Student: A lone phenylalanine sits among the many arginines of this site on the ribonuclease P protein component from Gloeobacterales. What does such a surface want from a minibinder?

The target is: MLPKCHRLRRHRDFEQVHRRGRRHSTARLHLLILRDDGGASRIGITTSRKVGNAVRRNRWRRLIRESLREVLPKIAPGYKIVVVVRSQPQEAEVPAYLEVRAEVHSLLLTSGVLAEGSTGA

The starting binder is: DNEELLERLASMLADYVYKEMPGLSFKTILRRLSKIKVPKGYGFYHVREGNNLSIFFGSEDGNSMTFAEFDLSKSKDNQ

Backbone model:
């Protein structure tokens, strides 16, 4: 699991991000981002029954958390973030970890919350 | 553990909601949801986009799940 200081924990916070967050998307994921002044960025994961059965939903959550843990120090502070798993056709298989990781990291980079190498440090 | 509880609760809620709420208005759905007792640290929220209503069930461990969706154009309040 992510460290507690980086978890989006309240259902009201999820509601705010889903309602007001800026959206960035890949084929399988949405990244929703809302500016917040509360220090460390907080991240939640939203699935749905259209993602697959409970086993597949749990695997998606695990792979996304692992992807986020790898880059957590590079995520800028001051955001509420939700990673949404999009509906999947026909009980599609959950992709391999490296594929999920690439999508998560690409969304973080394109959204501007992942500061990589542009400053050299 | 908490993911397993989230999944069990969401499944029970989905079964109940899809049995009892099709065709109900937006206001009636929200009123009925507000009366459902859930464990501490869990809660409902909704997102409405036009006539598409999505109901979410979230936990304090950083997970949320869309467990029900309704097309409000098919409710009696839209006729």
């Amino acid at each position: 699991m992510l460290p507690k200081c980086h978890r989006l924990r309240r259902h009201r916070d999820f509601e705010q991000v889903h309602r007001r967050g800026r959206r960035h998307s890949t084929a399988r994921l949405h990244l929703l981002i809302l500016r917040d002044d509360g220090g460390a960025s907080r991240i939640g994961i939203t699935t749905s029954r259209k993602v697959g059965n409970a086993v597949r939903r749990n695997r998606w959550r695990r792979l996304i958390r692992e992807s986020l843990r790898e880059v957590l120090p590079k995520i800028a502070p001051g955001y509420k973030i939700v990673v949404v798993v999009r509906s999947q056709p026909q009980e599609a298989e959950v992709p391999a970890y490296l594929e999920v990781r690439a999508e998560v990291h690409s969304l973080l980079l394109t959204s501007g919350v992942l500061a990589e190498g542009s400053t050299g440090a | 553990d908490n993911e397993e509880l989230l999944e069990r609760l969401a499944s029970m809620l989905a079964d109940y909601v899809y049995k009892e709420m099709p065709g109900l208005s937006f206001k009636t759905i929200l009123r009925r949801l507000s009366k459902i007792k859930v464990p501490k640290g869990y809660g409902f929220y909704h997102v409405r986009e036009g006539n598409n209503l999505s109901i979410f069930f979230g936990s304090e461990d950083g997970n949320s799940m869309t467990f029900a969706e309704f097309d409000l154009s098919k409710s009696k309040d839209n006729q």

Tutor: Its mutants give us clues. All structures and binding effects here come from a model, so experiments might show something different.

Student: What does E7Q do in the binder's first helix?

Tutor: E7 rests against target A54 and forms salt bridges with target R57 and R61. Computed binding goes down sharply, and no reliable binding arrangement emerges. Glutamine is similar in size but neutral, so the negative charge probably matters.

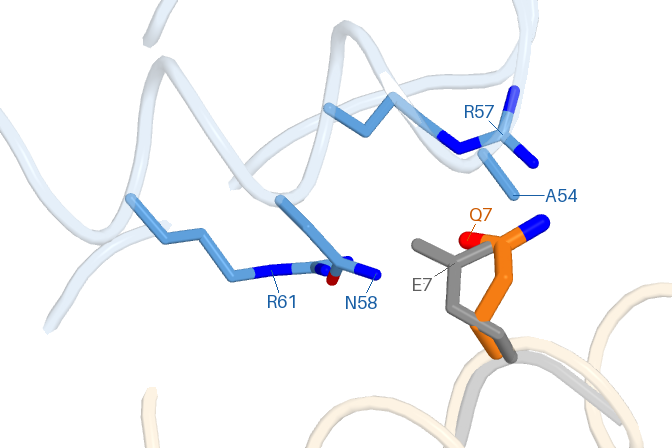
E7Q overlaid on the earlier pose, with the old side chain gray, the new one orange, and target A54, R57, N58 and R61 blue. Each close-up shows one of several predicted models, with close polar atoms joined by dashes; the text follows the consensus of the predictions, so the two can differ.

Student: And Y45N with S64Y?

Tutor: Y45, on the first strand, touches target H11, F14, E15 and H18, hydrogen-bonding to H18. S64, on the third, lies against target F14 and T46 and pairs its backbone with target I45 and T47. This mutant ranks far lower. It has no dependable pose, and neither mutation can be blamed alone.

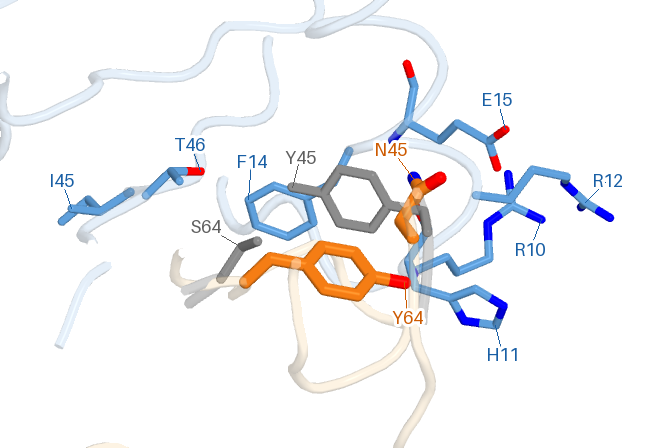
Y45N and S64Y overlaid on the earlier pose, near target H11, F14, E15 and T46.

Student: What about S64T alone?

Tutor: It alters the same serine beside target F14 and T46, and the predicted effect is strongly negative. The binder cannot be placed with confidence. Threonine keeps a hydroxyl but adds a methyl group, which suggests that space is tight.

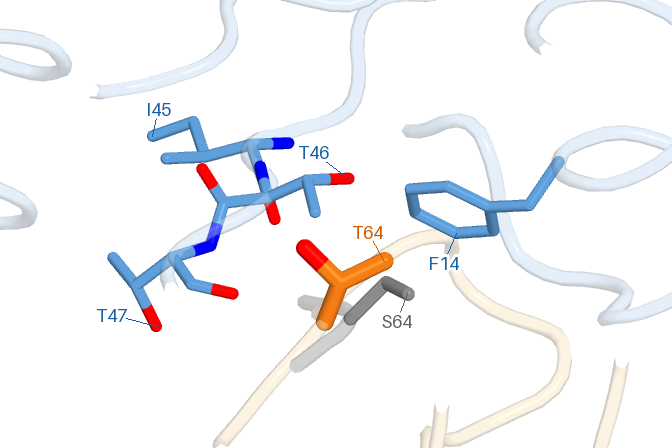
S64T overlaid on the earlier pose, near target F14, I45, T46 and T47.

Student: How does L6F fare?

Tutor: L6, in the first helix, only grazes target R61. Computed binding goes up greatly, making this the best design so far. F6 lies against R61, plausibly because a flat ring offers arginine a broad surface. Binder V47 also gains contact with target R19, and binder N63 a hydrogen bond to target R65.

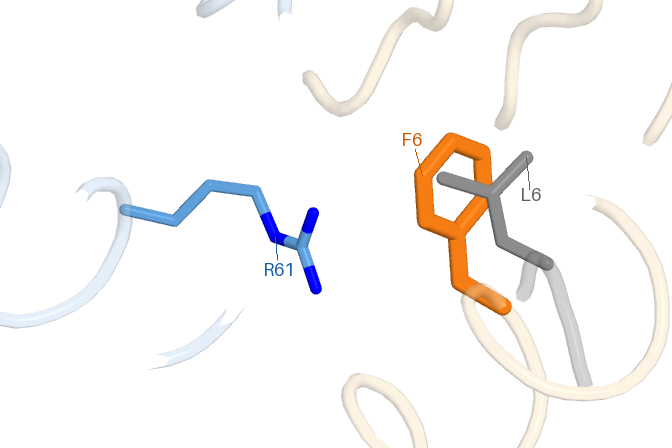
L6F beside target R61.

Student: With F6 carried forward, what does S64V do?

Tutor: Here S64 also hydrogen-bonds to target T46. The mutant ranks far below the best design so far. Valine keeps the backbone pairing and touches target F14, but loses T46, while binder E60 loses its salt bridge to target R9. A larger, branched side chain seems a poor fit.

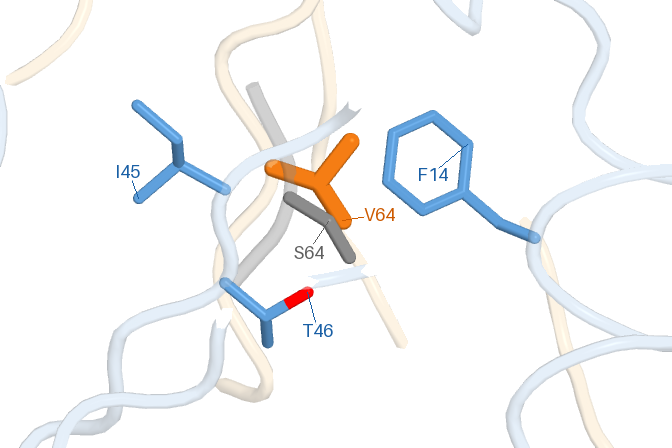
S64V beside target F14, I45 and T46.

Student: And G58S, on the second strand?

Tutor: G58 has no lasting contact with the target. The predicted effect is positive, so S58 is kept. It touches target H11 and F14, perhaps filling a gap that glycine leaves open.

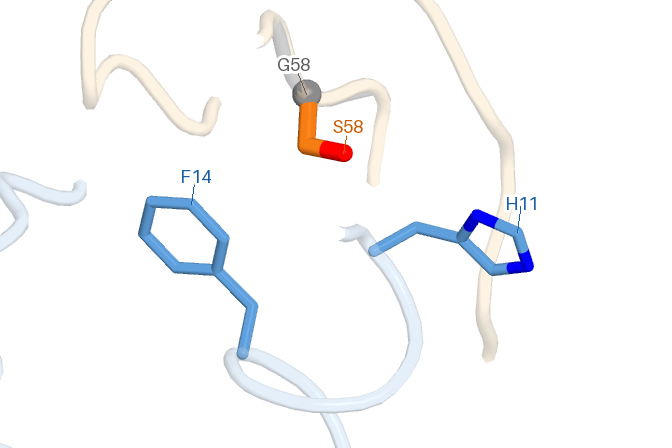
G58S beside target H11 and F14.

Student: What happens with T66L and F67I together?

Tutor: On the third strand, T66 pairs its backbone with target T47 and touches target S48, while F67 just brushes target R49. The mutant ranks higher, and both mutations join the best design so far. L66 keeps threonine's contacts, and I67 makes no stable ones. Binder D15 gains a salt bridge to target R49 and binder E7 settles against target R57, though binder S58 and M65 lose target H11 and S48, respectively. The benefit may be indirect, and neither mutation can take sole credit.

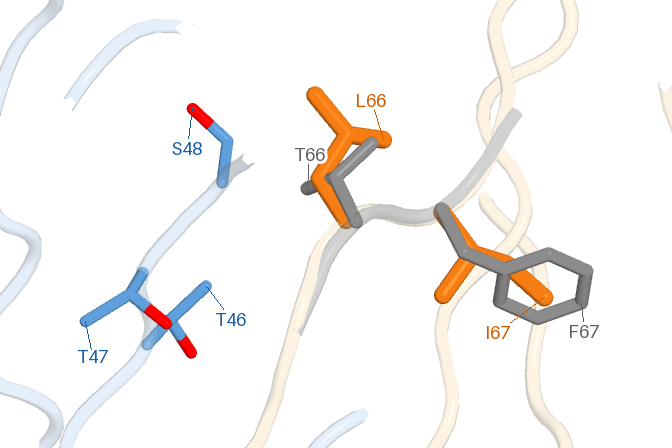
T66L and F67I near target T46, T47 and S48.

Student: How about Y45K with E69L?

Tutor: Y45 lies along the target helix carrying F14 and H18, and E69, on the third strand, forms a salt bridge with target K50. Computed binding goes down steeply. The binder sits differently, with K45 skimming target T110, G120 and A121, and L69 holding no lasting contact. Losing the ring and making the binder more positive against a basic surface could both contribute.

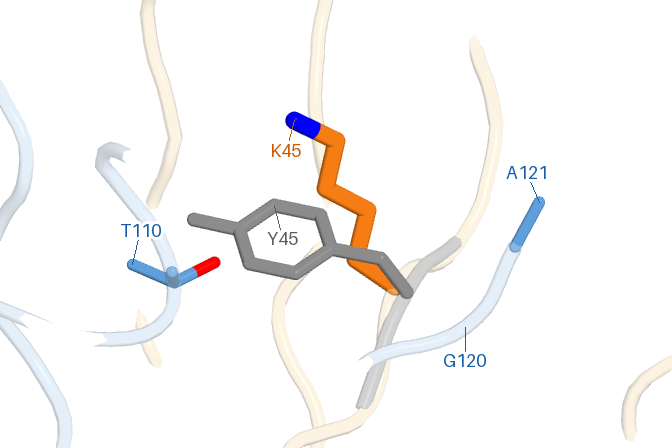
Y45K near target T110, G120 and A121, with the old binder overlaid on the new pose.

Student: What does G62M do?

Tutor: G62, on the third strand, makes backbone hydrogen bonds with target L8 and I45. The ranking is about the same, so glycine stays. Methionine keeps those bonds and reaches target M1, L2, R7, I43, I45 and R65, while binder N63 trades its bond to target R65 for contact with target R61. More contact need not improve a design.

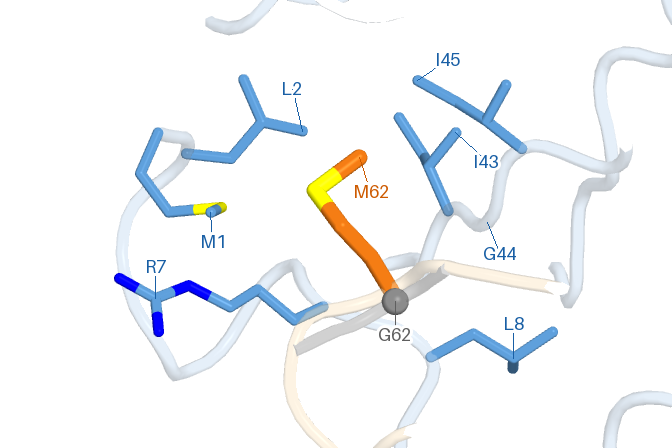
G62M among target M1, L2, R7, L8, I43 and I45.

Student: And N63Y with S64Q?

Tutor: N63 hydrogen-bonds to target R65, and S64 sits against target F14 and T46. The pair is expected to reduce affinity greatly. Y63 only grazes target M1, R61 and R65. Q64 hydrogen-bonds to target H18 and T46 but loses its backbone pairing with target I45, as binder G62 does with target L8. The larger side chains may pry the strand away, though their effects cannot be separated.

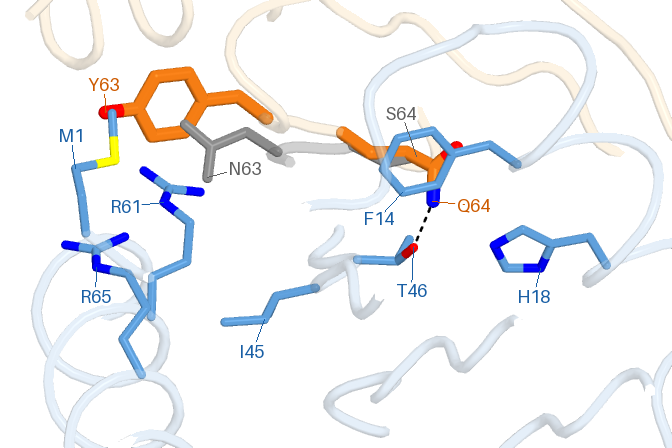
N63Y and S64Q near target F14, H18, I45, T46, R61 and R65.

Student: What about M12L, in the first helix?

Tutor: M12 makes no sustained contact with the target. Computed binding is essentially unchanged, and methionine stays. Leucine does not engage the target either, which probably explains it.

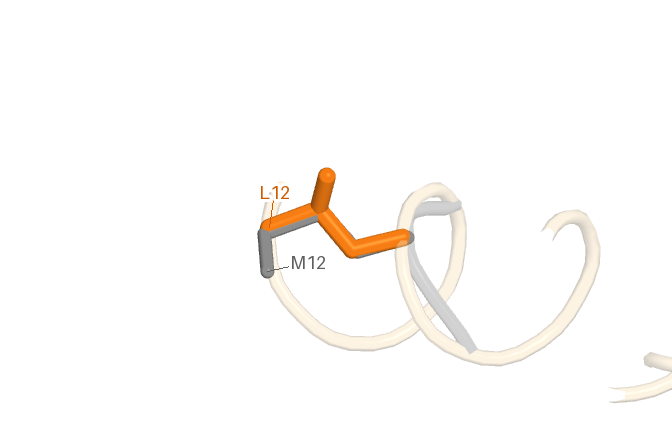
M12L, with no target residue close enough to draw.

Student: And E69D?

Tutor: E69 pairs with target K50. The predicted effect is about neutral, so glutamate remains. Aspartate keeps the salt bridge, suggesting that either acid can reach the flexible lysine.

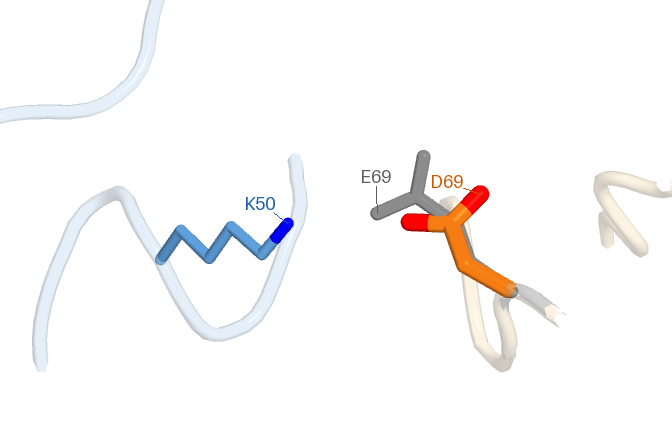
E69D beside target K50.

Student: How do E7W and G62L fare together?

Tutor: E7 touches target A54 and bridges to target R57 and R61, while G62 bonds to the backbone of target L8 and I45. The mutant ranks far lower and has no trustworthy pose. Given E7Q, the lost charge is a likely cause, but leucine's share is unknown.

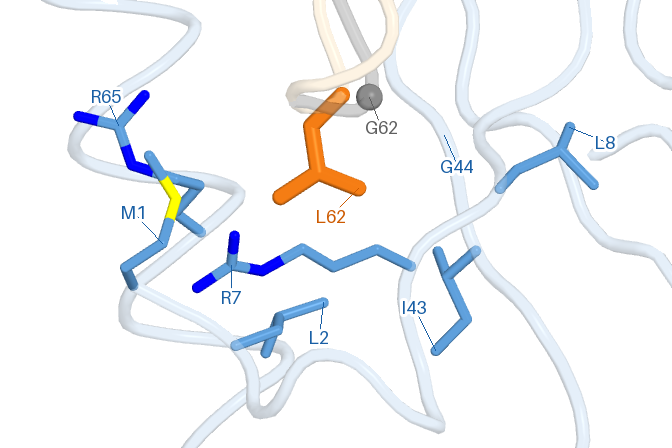
G62L near target M1, L2, R7, L8, I43 and R65.

Student: What about G62S?

Tutor: G62 meets target L8 and I45 through its backbone alone. Computed binding hardly moves, so glycine is retained. Serine preserves those bonds, touches target R7, and adds hydrogen bonds to the backbone of target L8 and I43 and from its own backbone to target R65. The contacts do not explain why this brings no gain.

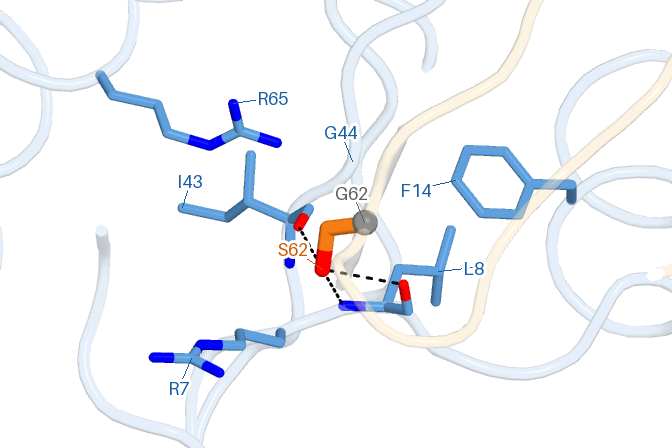
G62S near target R7, L8, I43 and R65.

Student: What if E7W comes with L66S?

Tutor: E7 forms salt bridges with target R57 and R61, and L66 contacts target T47 and S48. Computed binding goes down a long way. W7 touches target T47, R57 and N58, hydrogen-bonding to N58, and S66 keeps leucine's contacts. The salt bridges from position 7 vanish, and binder F6 and N63 lose target R61 and R65, respectively. Tryptophan's contacts probably cannot replace the charge, although L66S may also contribute.

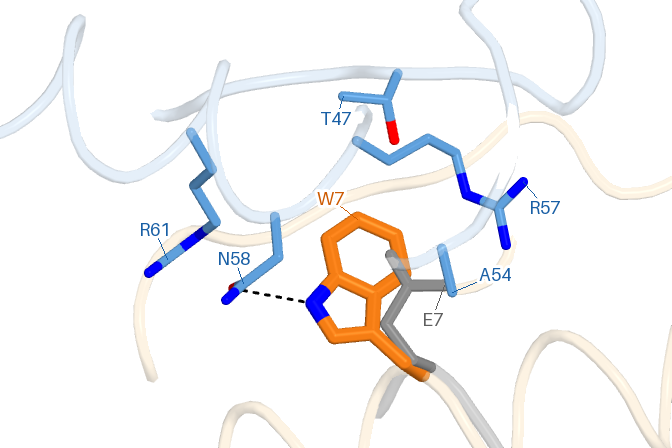
E7W beside target T47, A54, R57, N58 and R61.

Student: And S64F?

Tutor: S64 nestles against target F14 and hydrogen-bonds to target T46. The mutation is expected to reduce affinity sharply. Phenylalanine keeps the backbone pairing and touches target L8, F14, G44 and T46, but the hydrogen bond to T46 is gone. Binder Y45 shifts from target E15 and H18 toward target R9 and R10, suggesting that the ring fits only by disturbing its surroundings.

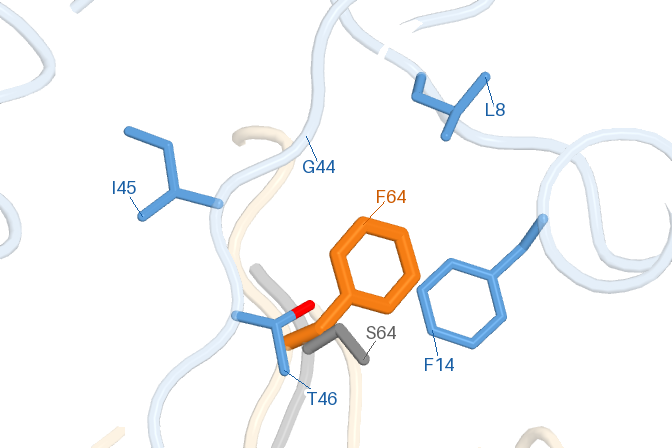
S64F among target L8, F14, G44, I45 and T46.

Student: Which design comes out on top?

Tutor: The one carrying L6F, G58S, T66L and F67I. It ranks far higher than the start, and its interface is predicted with confidence.

Its sequence is: DNEELFERLASMLADYVYKEMPGLSFKTILRRLSKIKVPKGYGFYHVREGNNLSIFFSSEDGNSMLIAEFDLSKSKDNQ

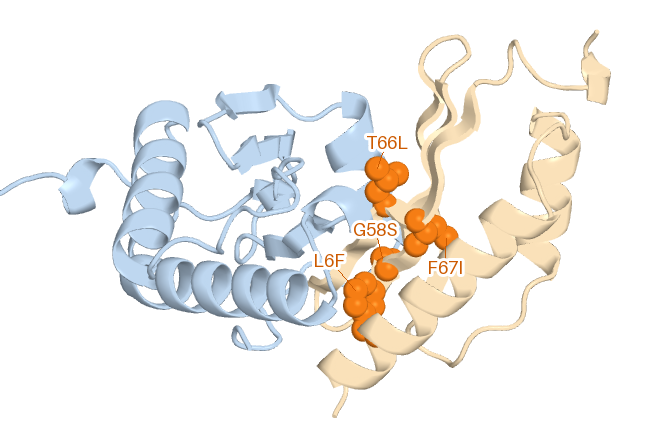
The final complex, with the target pale blue, the binder pale orange, and side chains that differ from the start as orange spheres.

Student: So what does this target want from a binder?

Tutor: The predictions favor a strand whose backbone, at binder positions 62, 64 and 66, pairs with target L8, I45 and T47. Position 64 is best left as a small serine, since every mutant with something larger there ranks far lower, whereas position 62 tolerates methionine or serine. Around target F14, the preferred design has tyrosine at 45 and serine at 58, and farther along the interface L66 and I67 are favored as a pair.

For the basic residues, the predictions favor glutamate at binder position 7 facing target R57 and R61, and phenylalanine at 6 against R61. Either acid serves at binder position 69, opposite target K50. They argue against removing the charge at 7 or crowding 64 and, less certainly because it never changes alone, against replacing Y45.